# Fitting a minibinder to a DUF3592 domain

How does one small protein cover a surface that is oily in one place and polar right beside it? That is the problem posed by our target, a DUF3592 domain-containing protein from Cytophagales. A helical stretch presents aromatic and aliphatic side chains flanked by positive charges, while nearby strands mix hydroxyl groups with hydrophobic patches.

Here is the target: MKNVHRYLPWILVFIAFFWLGWRYYKKEANKKMVEENYFFAVGKISNYGYRGTYRNYYLTYSFKVGDELYSKLTSIPYKLFPDCEYDFSICSDKEFWIAYEIGNPSNSLINLDIEIQGIEDPVPPKNLDGFR

And here is our starting minibinder: DPAEEYRRRIAALEALQEIVREEIEEIRAEVRAERALLRELQREGGRSPGARRQAEAIEEEIQEDLFLLPFLEVILYALEQQKQEVIAEEEQDQ

A model of the two together, with the target as the first chain:
């Protein structure tokens, strides 16, 4: 038998671990890019559903910058919006603050902790605490 | 108890396999969600350059997610081989 068969599984574990670390680093770098140079927008949930194991739900939110509509998929904690599973119309009109990277609105964060409550001219947050 | 020790070793390997299976399922679930968004963006893409650019970014993200799956499958296989080695070691001790 070749000696490479003894090391191959560990090499693949290293590759997998490196790839996971790279995905995490890239996600954090993208978040930092928003934090350094952002504008606020108002966005809505456009899709919500269970897509994974017990750890994650996924939602899509959308917002406008100028004439362009941007959509982004994000994972959220289990049971953050339990009523949306039964009746999405409960959540589809809710508005949330979006922080998007200036010049690259595809890179954005959402604050799902604070719903914008029907205010005609809402005051945006002072910082990005709570944005994910 | 030697039999107890072999059972603990097998149980640990099976616990690791379950963790890896759960991660595979999470990645596949994320890809399903990404593909659903991609289909929506492609329906809009003929009329919006922004939607087309967003669709291209999601396609890249899908490929990055899928890249990991073969490595995790091989890890599952390697854990199974280690379990068989423990079983064989136990049989030899009897």
């Amino acid at each position: 038998m070749k000696n490479v068969h003894r090391y191959l599984p560990w090499i693949l574990v290293f590759i997998a671990f490196f790839w996971l670390g790279w995905r995490y680093y890239k996600k954090e770098a993208n978040k930092k890019m928003v934090e350094e140079n952002y504008f606020f927008a108002v966005g809505k949930i456009s899709n919500y559903g269970y897509r994974g194991t017990y750890r994650n739900y996924y939602l899509t939110y959308s917002f406008k910058v100028g004439d362009e509509l941007y959509s982004k998929l994000t994972s959220i904690p289990y049971k953050l919006f339990p009523d949306c599973e039964y009746d999405f119309s409960i959540c589809s009109d809710k508005e949330f603050w979006i922080a998007y990277e200036i010049g690259n609105p595809s890179n954005s964060l959402i604050n799902l902790d604070i719903e914008i409550q029907g205010i005609e001219d809402p005051v945006p947050p002072k910082n990005l605490d709570g944005f994910r | 108890d030697p039999a107890e020790e072999y059972r603990r070793r097998i149980a640990a390997l099976e616990a690791l396999q379950e963790i890896v299976r759960e991660e595979i399922e999470e990645i596949r679930a994320e890809v399903r969600a990404e593909r659903a968004l991609l289909r929506e963006l492609q329906r809009e893409g003929g009329r919006s350059p922004g939607a087309r650019r967003q669709a291209e970014a999601i396609e890249e993200e899908i490929q990055e997610d899928l890249f990991l799956l073969p490595f995790l499958e091989v890890i599952l296989y390697a854990l199974e081989q280690q379990k068989q080695e423990v079983i064989a070691e136990e049989e030899q001790d009897q």

The binder meets this surface with two helices. Each candidate makes a swap or two in the best design so far, the incumbent, and is compared with it. Every structure and binding outcome here is computed, and none has been checked by experiment.

## 1. E26D

The E26D variant is predicted to engage the target about as strongly as the starting design. In the binder's first helix, E26 hydrogen-bonds to target N56. The shorter aspartate keeps that bond and adds a salt bridge to target R55, but binder L37 loses touch with target L73. Gain and loss may cancel, and we keep the glutamate.

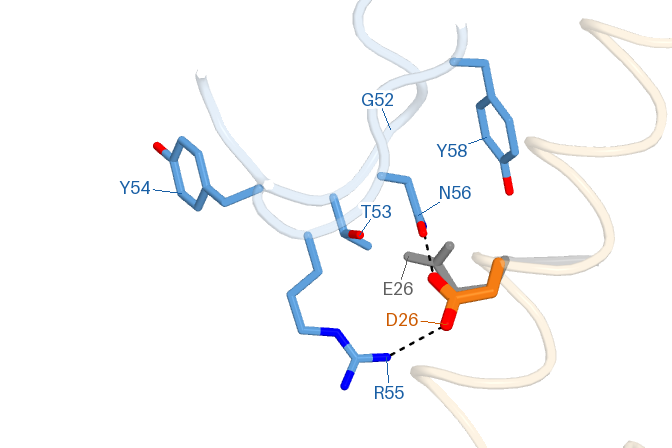
E26D near target R55, N56 and Y58, with the old side chain gray, the new one orange and target residues blue. Throughout, dashed lines are the polar contacts of just the one model drawn; the description keeps to bonds found in a majority of the models.

## 2. R9E and F67D

Should R9E and F67D be adopted, the target is expected to be held more tightly. Binder R9, in the first helix, has no stable partner, whereas glutamate pairs with target R6. On the second helix, F67D gives up most of its contact with target W19.

Elsewhere, binder L16, E23 and A29 settle against target W10, L20 and G52, while binder E64 leaves target W19 and binder L68 leaves target A16. Charge matching is a plausible explanation, but we cannot separate the swaps. Both go into the new incumbent.

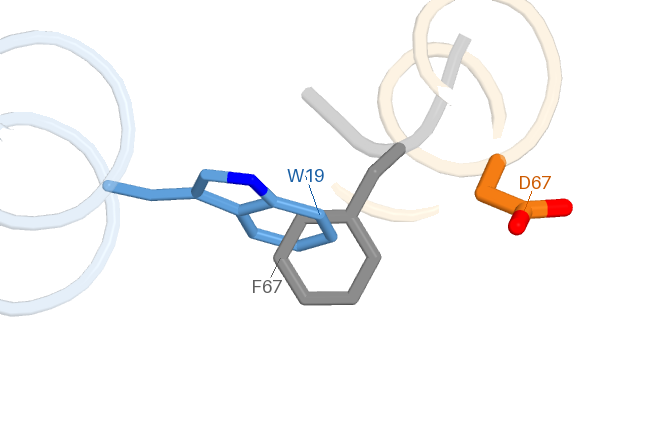
F67D beside target W19.

## 3. E26Q

Should the binder carry E26Q, its predicted affinity holds roughly steady. Binder E26 now hydrogen-bonds to target T53 and N56, and glutamine bonds to N56 and Y58 instead. The charge seems dispensable when a neutral polar group finds partners of its own. The incumbent stays.

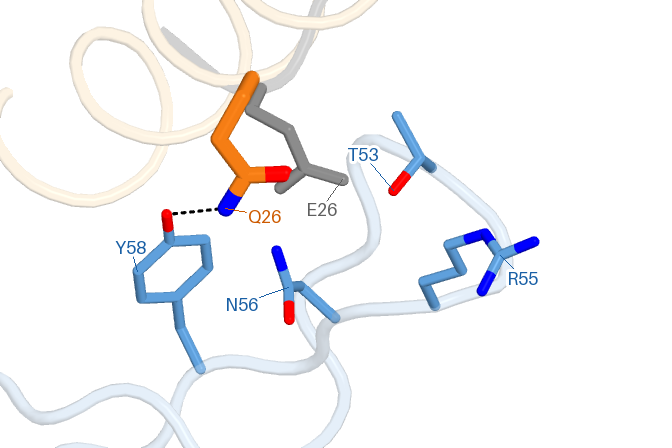
E26Q among target T53, N56 and Y58.

## 4. E40Y and Q54L

The variant with E40Y and Q54L is predicted to engage the target far less strongly than the incumbent. It cannot be placed reliably, so we reason from the old contacts. Binder E40, in the first helix, only grazes target S46 and T60. Binder Q54, in the second, hydrogen-bonds to the backbone of target L69 and S71 and rests on Y70. A leucine side chain cannot make those bonds, though the bulky tyrosine could also be responsible. We keep neither.

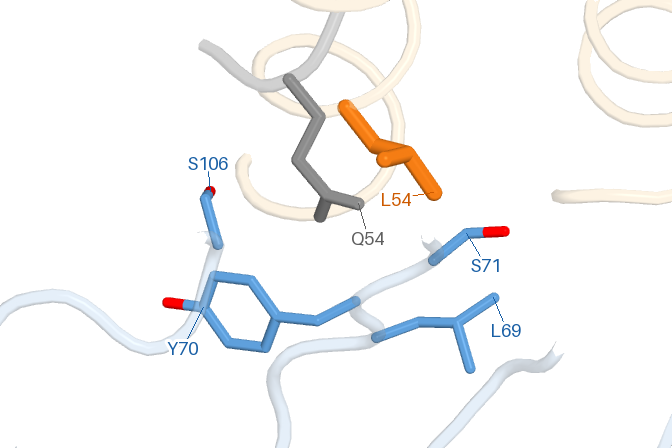
Q54L with target L69, Y70, S71 and S106.

## 5. E26I and E40L

Adopt E26I and E40L, and the modelled hold on the target weakens. Isoleucine forfeits the hydrogen bonds to target T53 and N56 and merely brushes N56 and Y58, while binder A29 leaves target G52. Leucine at binder position 40 remains as peripheral as the glutamate was. We appear to be spending polar contacts and getting little burial in return, so the pair is dropped.

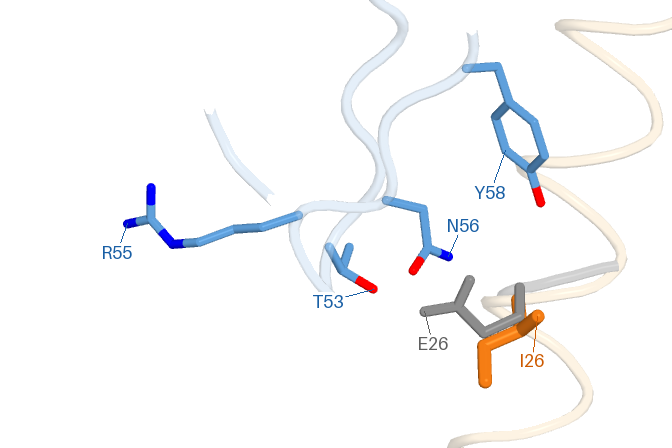
E26I near target T53, N56 and Y58.

## 6. Q82F

With Q82F, the binder's computed affinity stays about level. Late in the second helix, Q82 lies against target R6 and P9, and phenylalanine retains only P9. Binder E26 also loses its bond to target N56, and binder F71 its contact with target I15. The contacts don't explain why these losses cost so little. The incumbent stands.

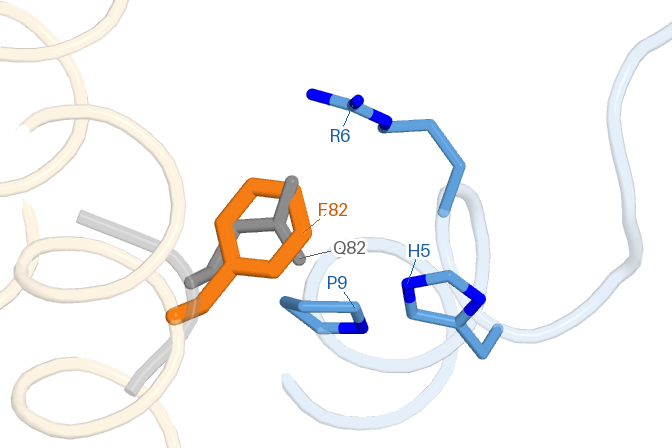
Q82F alongside target H5, R6 and P9.

## 7. L68K

The L68K variant is expected to engage the target far more weakly than the incumbent. Binder L68, midway along the second helix, nestles against target W19 and R23, and with lysine no dependable arrangement emerges. Probably we are asking a positive charge to shed water, next to an arginine, at a spot that suits a hydrocarbon. Leucine stays.

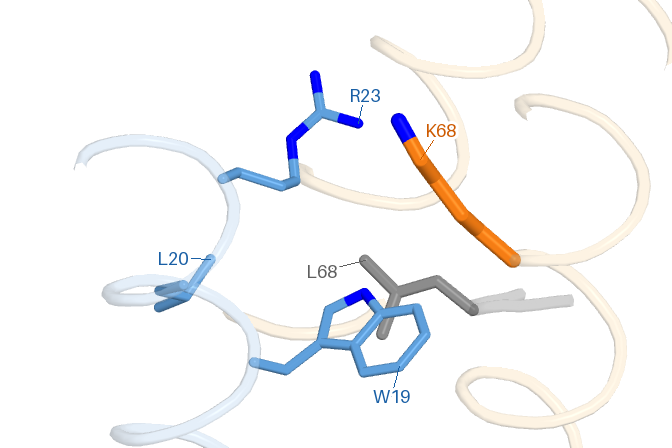
L68K with target W19, L20 and R23.

## 8. D65W and Q82K

Should we adopt D65W and Q82K, the target is predicted to be held more weakly. Both sit in the binder's second helix. Tryptophan replaces a salt bridge to target R23 with simple packing, and lysine lets go of target R6 and P9.

The surrounding charges reshuffle too. Binder E30 switches from target R23 to R51, binder E61 takes up R23, and binder E64 loses target K26. Removing an acid and adding a base plausibly suits this positive surface poorly, though each swap's share is unknown. Neither is kept.

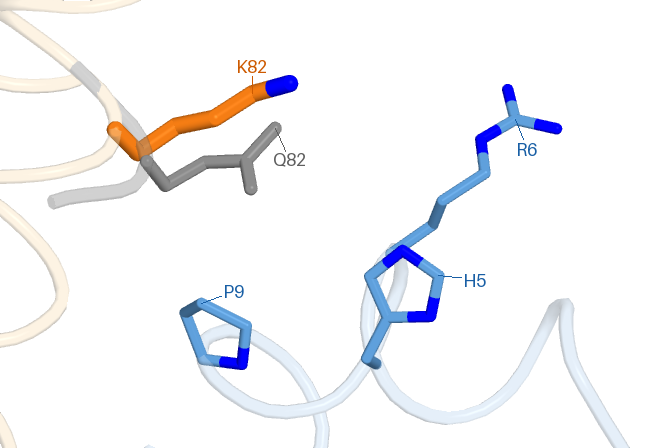
Q82K near target H5, R6 and P9.

## 9. E9I and E26M

Should the binder carry E9I and E26M, its modelled affinity falls. Isoleucine loses the salt bridge to target R6 and finds no lasting replacement. Methionine leans on target Y54 but gives up the hydrogen bonds to T53 and N56. Either loss could matter, and both glutamates remain.

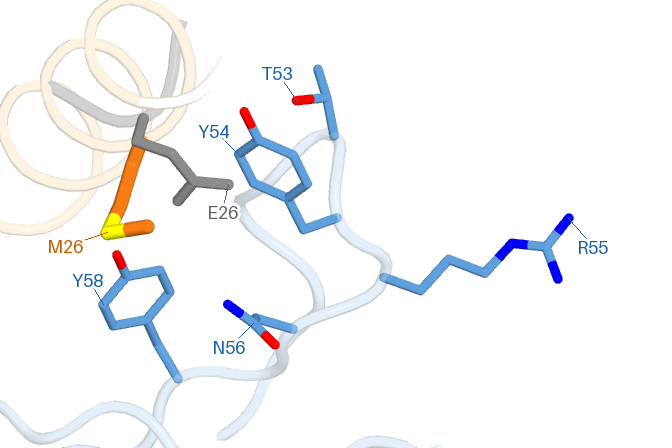
E26M among target T53, Y54 and N56.

## 10. L37M

The L37M variant is predicted to engage the target less strongly than the incumbent. From the binder's first helix, L37 rests on the target strand at K72 and L73. Methionine keeps both and reaches S71 as well, so the contacts alone don't explain the decline. Perhaps the more flexible chain costs more to hold still. We pass it over.

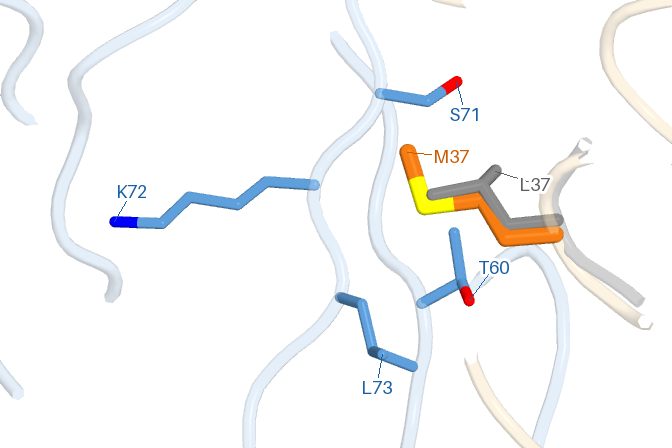
L37M against target S71, K72 and L73.

## 11. E30D and F71E

With E30D and F71E adopted, the expected hold on the target is far weaker. In the incumbent's first helix, E30 pairs with target R23 and lies on Y58, while in its second, F71 covers target I15, A16 and W19. The variant gives us no trustworthy complex to inspect. A carboxylate in that oily patch is likely costly, but shortening the acid at binder position 30 could also break its salt bridge. Both swaps are discarded.

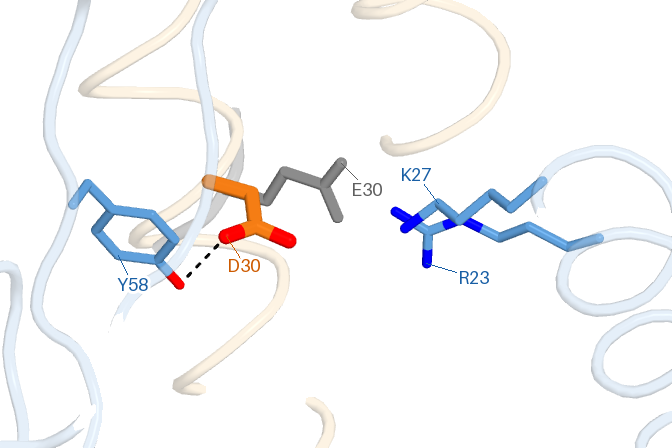
E30D with target R23, K27 and Y58.

## 12. G50V

Give the binder G50V, and its predicted affinity rises. Near the start of the second helix, glycine hardly reaches target E68. Valine sits against both E68 and Y70, although binder Q54 loses its bond to the backbone of target L69. Filling that space apparently outweighs the loss, and replacing glycine may also steady the backbone. This candidate becomes the incumbent.

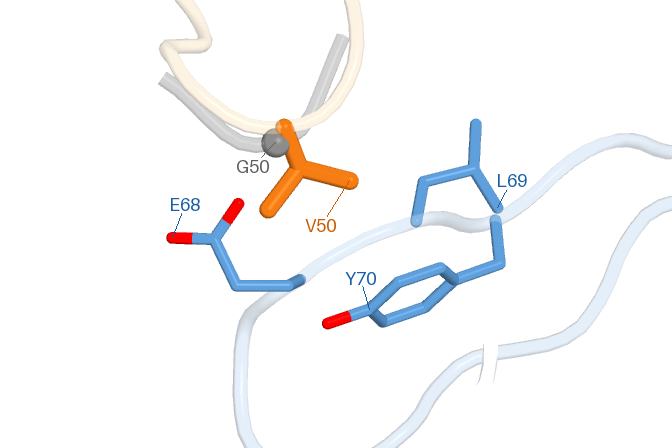
G50V beside target E68, L69 and Y70.

## 13. E26N and S48T

The variant with E26N and S48T is computed to engage the target less strongly. In this incumbent, binder E26 touches target Y54 and hydrogen-bonds to Y58, whereas asparagine only skims T53 and N56. In the binder's loop, S48 bonds to target E68, and threonine does not. Binder Q54 regains its bond to target L69, seemingly too little compensation. Even conservative swaps can misplace a polar group, and we keep neither.

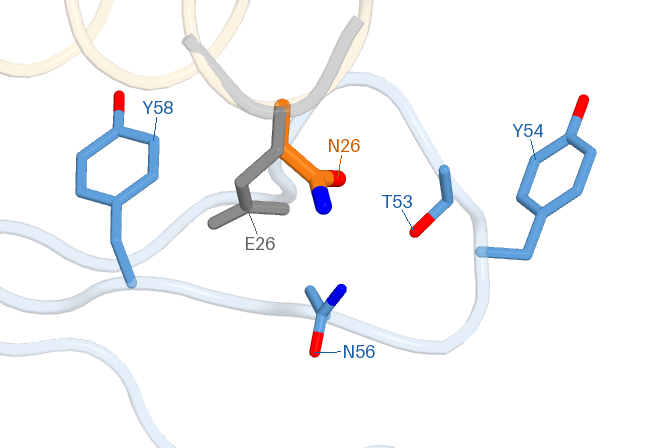
E26N near target T53, Y54, N56 and Y58.

## 14. A78V

Should A78V be adopted, the target is expected to be held about equally tightly. In the binder's second helix, valine turns alanine's glancing touch on target P9 into proper packing. The gain may be too small to matter, or offset by valine's lower preference for helices. Alanine stays.

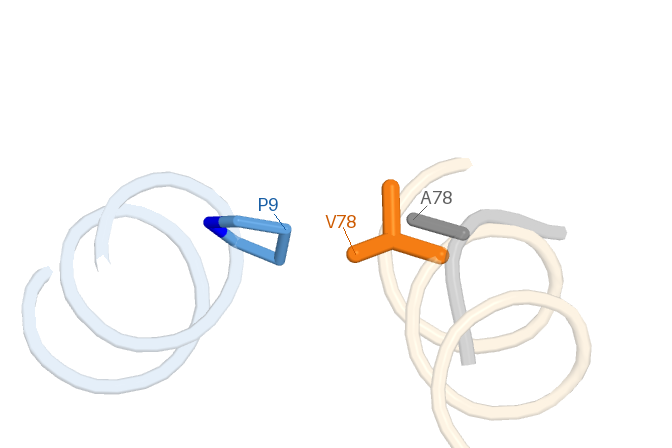
A78V next to target P9.

## 15. R32E and E40L

Should the binder carry R32E and E40L, its predicted affinity is essentially unchanged. In the first helix, R32 hydrogen-bonds to the backbone of target R51, while glutamate finds no regular partner. Binder E26 also loses its bond to target Y58, and binder position 40 stays marginal. Tolerance of E40L here hints that E26I was the trouble in candidate 5, although the backgrounds differ. The incumbent remains.

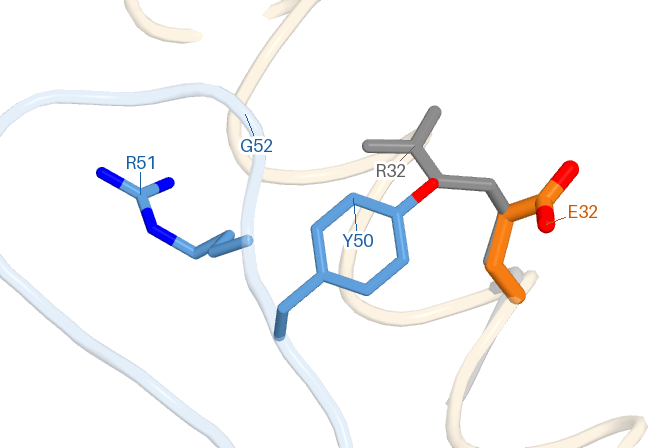
R32E by target Y50, R51 and G52.

## 16. V86Y

The V86Y variant is predicted to engage the target about as strongly as the incumbent. Near the end of the binder's second helix, valine makes no persistent contact. Tyrosine reaches target R6, and binder A78 closes onto target P9. These contacts at the rim may be too exposed to add much, and the swap is not kept.

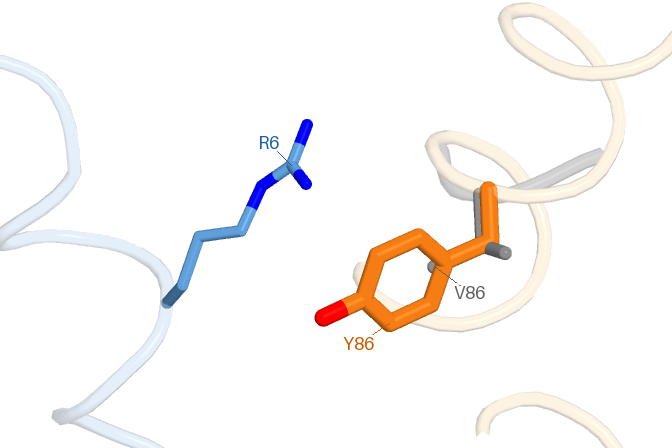
V86Y beside target R6.

## 17. R32H and L37Y

Adopt R32H and L37Y, and the modelled hold on the target tightens. Histidine moves the backbone hydrogen bond from target R51 to Y50 and lies against R51. Where leucine touched only target L73, tyrosine spreads over T60, S71, K72 and L73, bonding to both the backbone and side chain of S71.

Binder E26 trades its bond to target Y58 for a salt bridge with R51, binder A29 meets target R51 and T53, and binder Q54 slips off target Y70. Rings bearing polar groups seem well suited to this mixed surface, but the credit belongs to the pair, and both are carried forward.

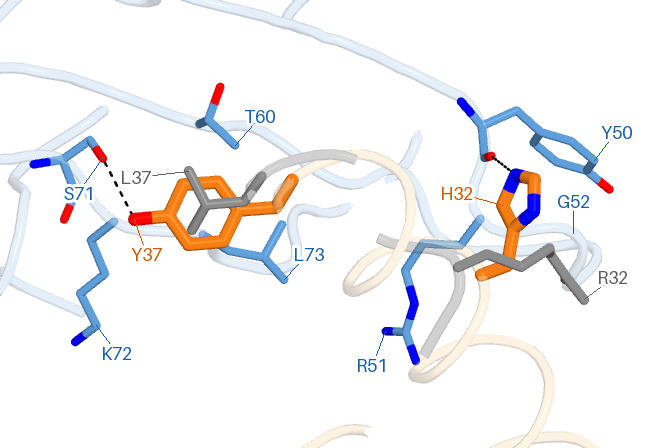
L37Y and R32H with target Y50, R51, T60, S71, K72 and L73.

## 18. L72R

Should the binder carry L72R, its predicted affinity falls steeply. Binder L72, in the second helix, scarcely meets target A16, so lost contact explains little, and the variant's placement is uncertain. A long, charged arginine may be hard to accommodate beside the target's hydrophobic helix, or may disturb the binder's own packing. Leucine is retained.

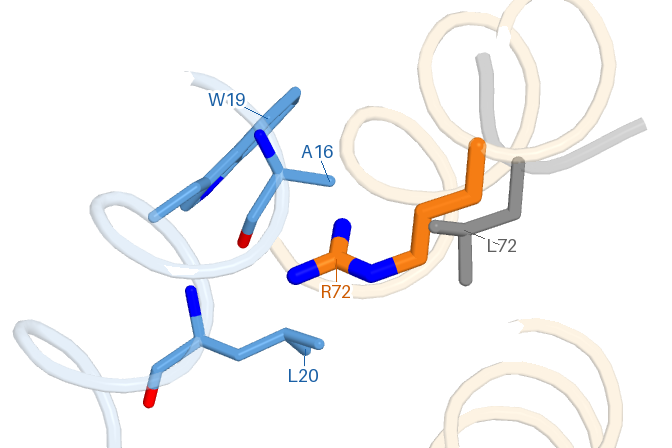
L72R laid onto the incumbent's pose, near target A16, W19 and L20.

## What this target wants

The best design is candidate 17, which carries R9E, R32H, L37Y, G50V and F67D. It is predicted to bind far better than the starting design, and its interface is modelled with confidence.

Here is its sequence: DPAEEYRREIAALEALQEIVREEIEEIRAEVHAERAYLRELQREGGRSPVARRQAEAIEEEIQEDLDLLPFLEVILYALEQQKQEVIAEEEQDQ

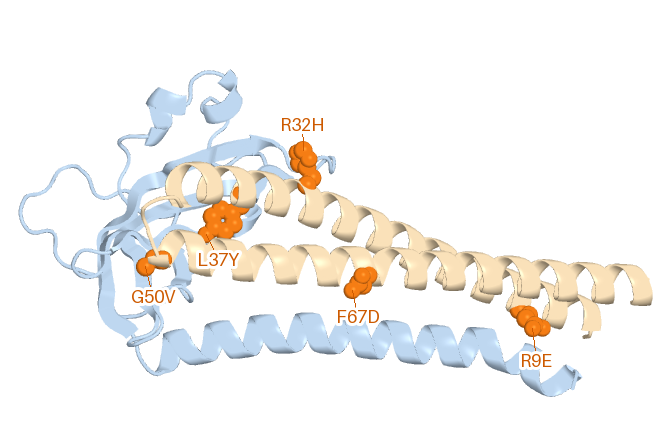
The whole final complex, with the target pale blue, the binder pale orange and side chains that differ from the start as orange spheres.

Along the target's helix, the predictions favor a hydrophobic center, with binder L68, F71 and I75 covering target L12, I15, A16 and W19. Around it they favor acids, with binder E9 and E89 meeting target R6, binder D65 meeting target R23, and binder E64 meeting target K26.

On the target's strands and loops, they favor packing combined with hydrogen bonds. That means a compact hydrophobic valine at binder position 50, the binder's H32 and Y37 together, and its Q54 bonding to target S71. Binder position 26 does about equally well with glutamate, aspartate or glutamine, each of which finds a polar partner.

What should we avoid? The predictions argue most clearly against positive charge at binder positions 68 and 72, and they also disfavor methionine at 37. Paired swaps suggest caution about charging position 71 or stripping out established polar contacts. Extra bulk at binder positions 78, 82 and 86 brings no predicted gain. The favored binder keeps its oily center intact and places polar groups where the target offers them a partner.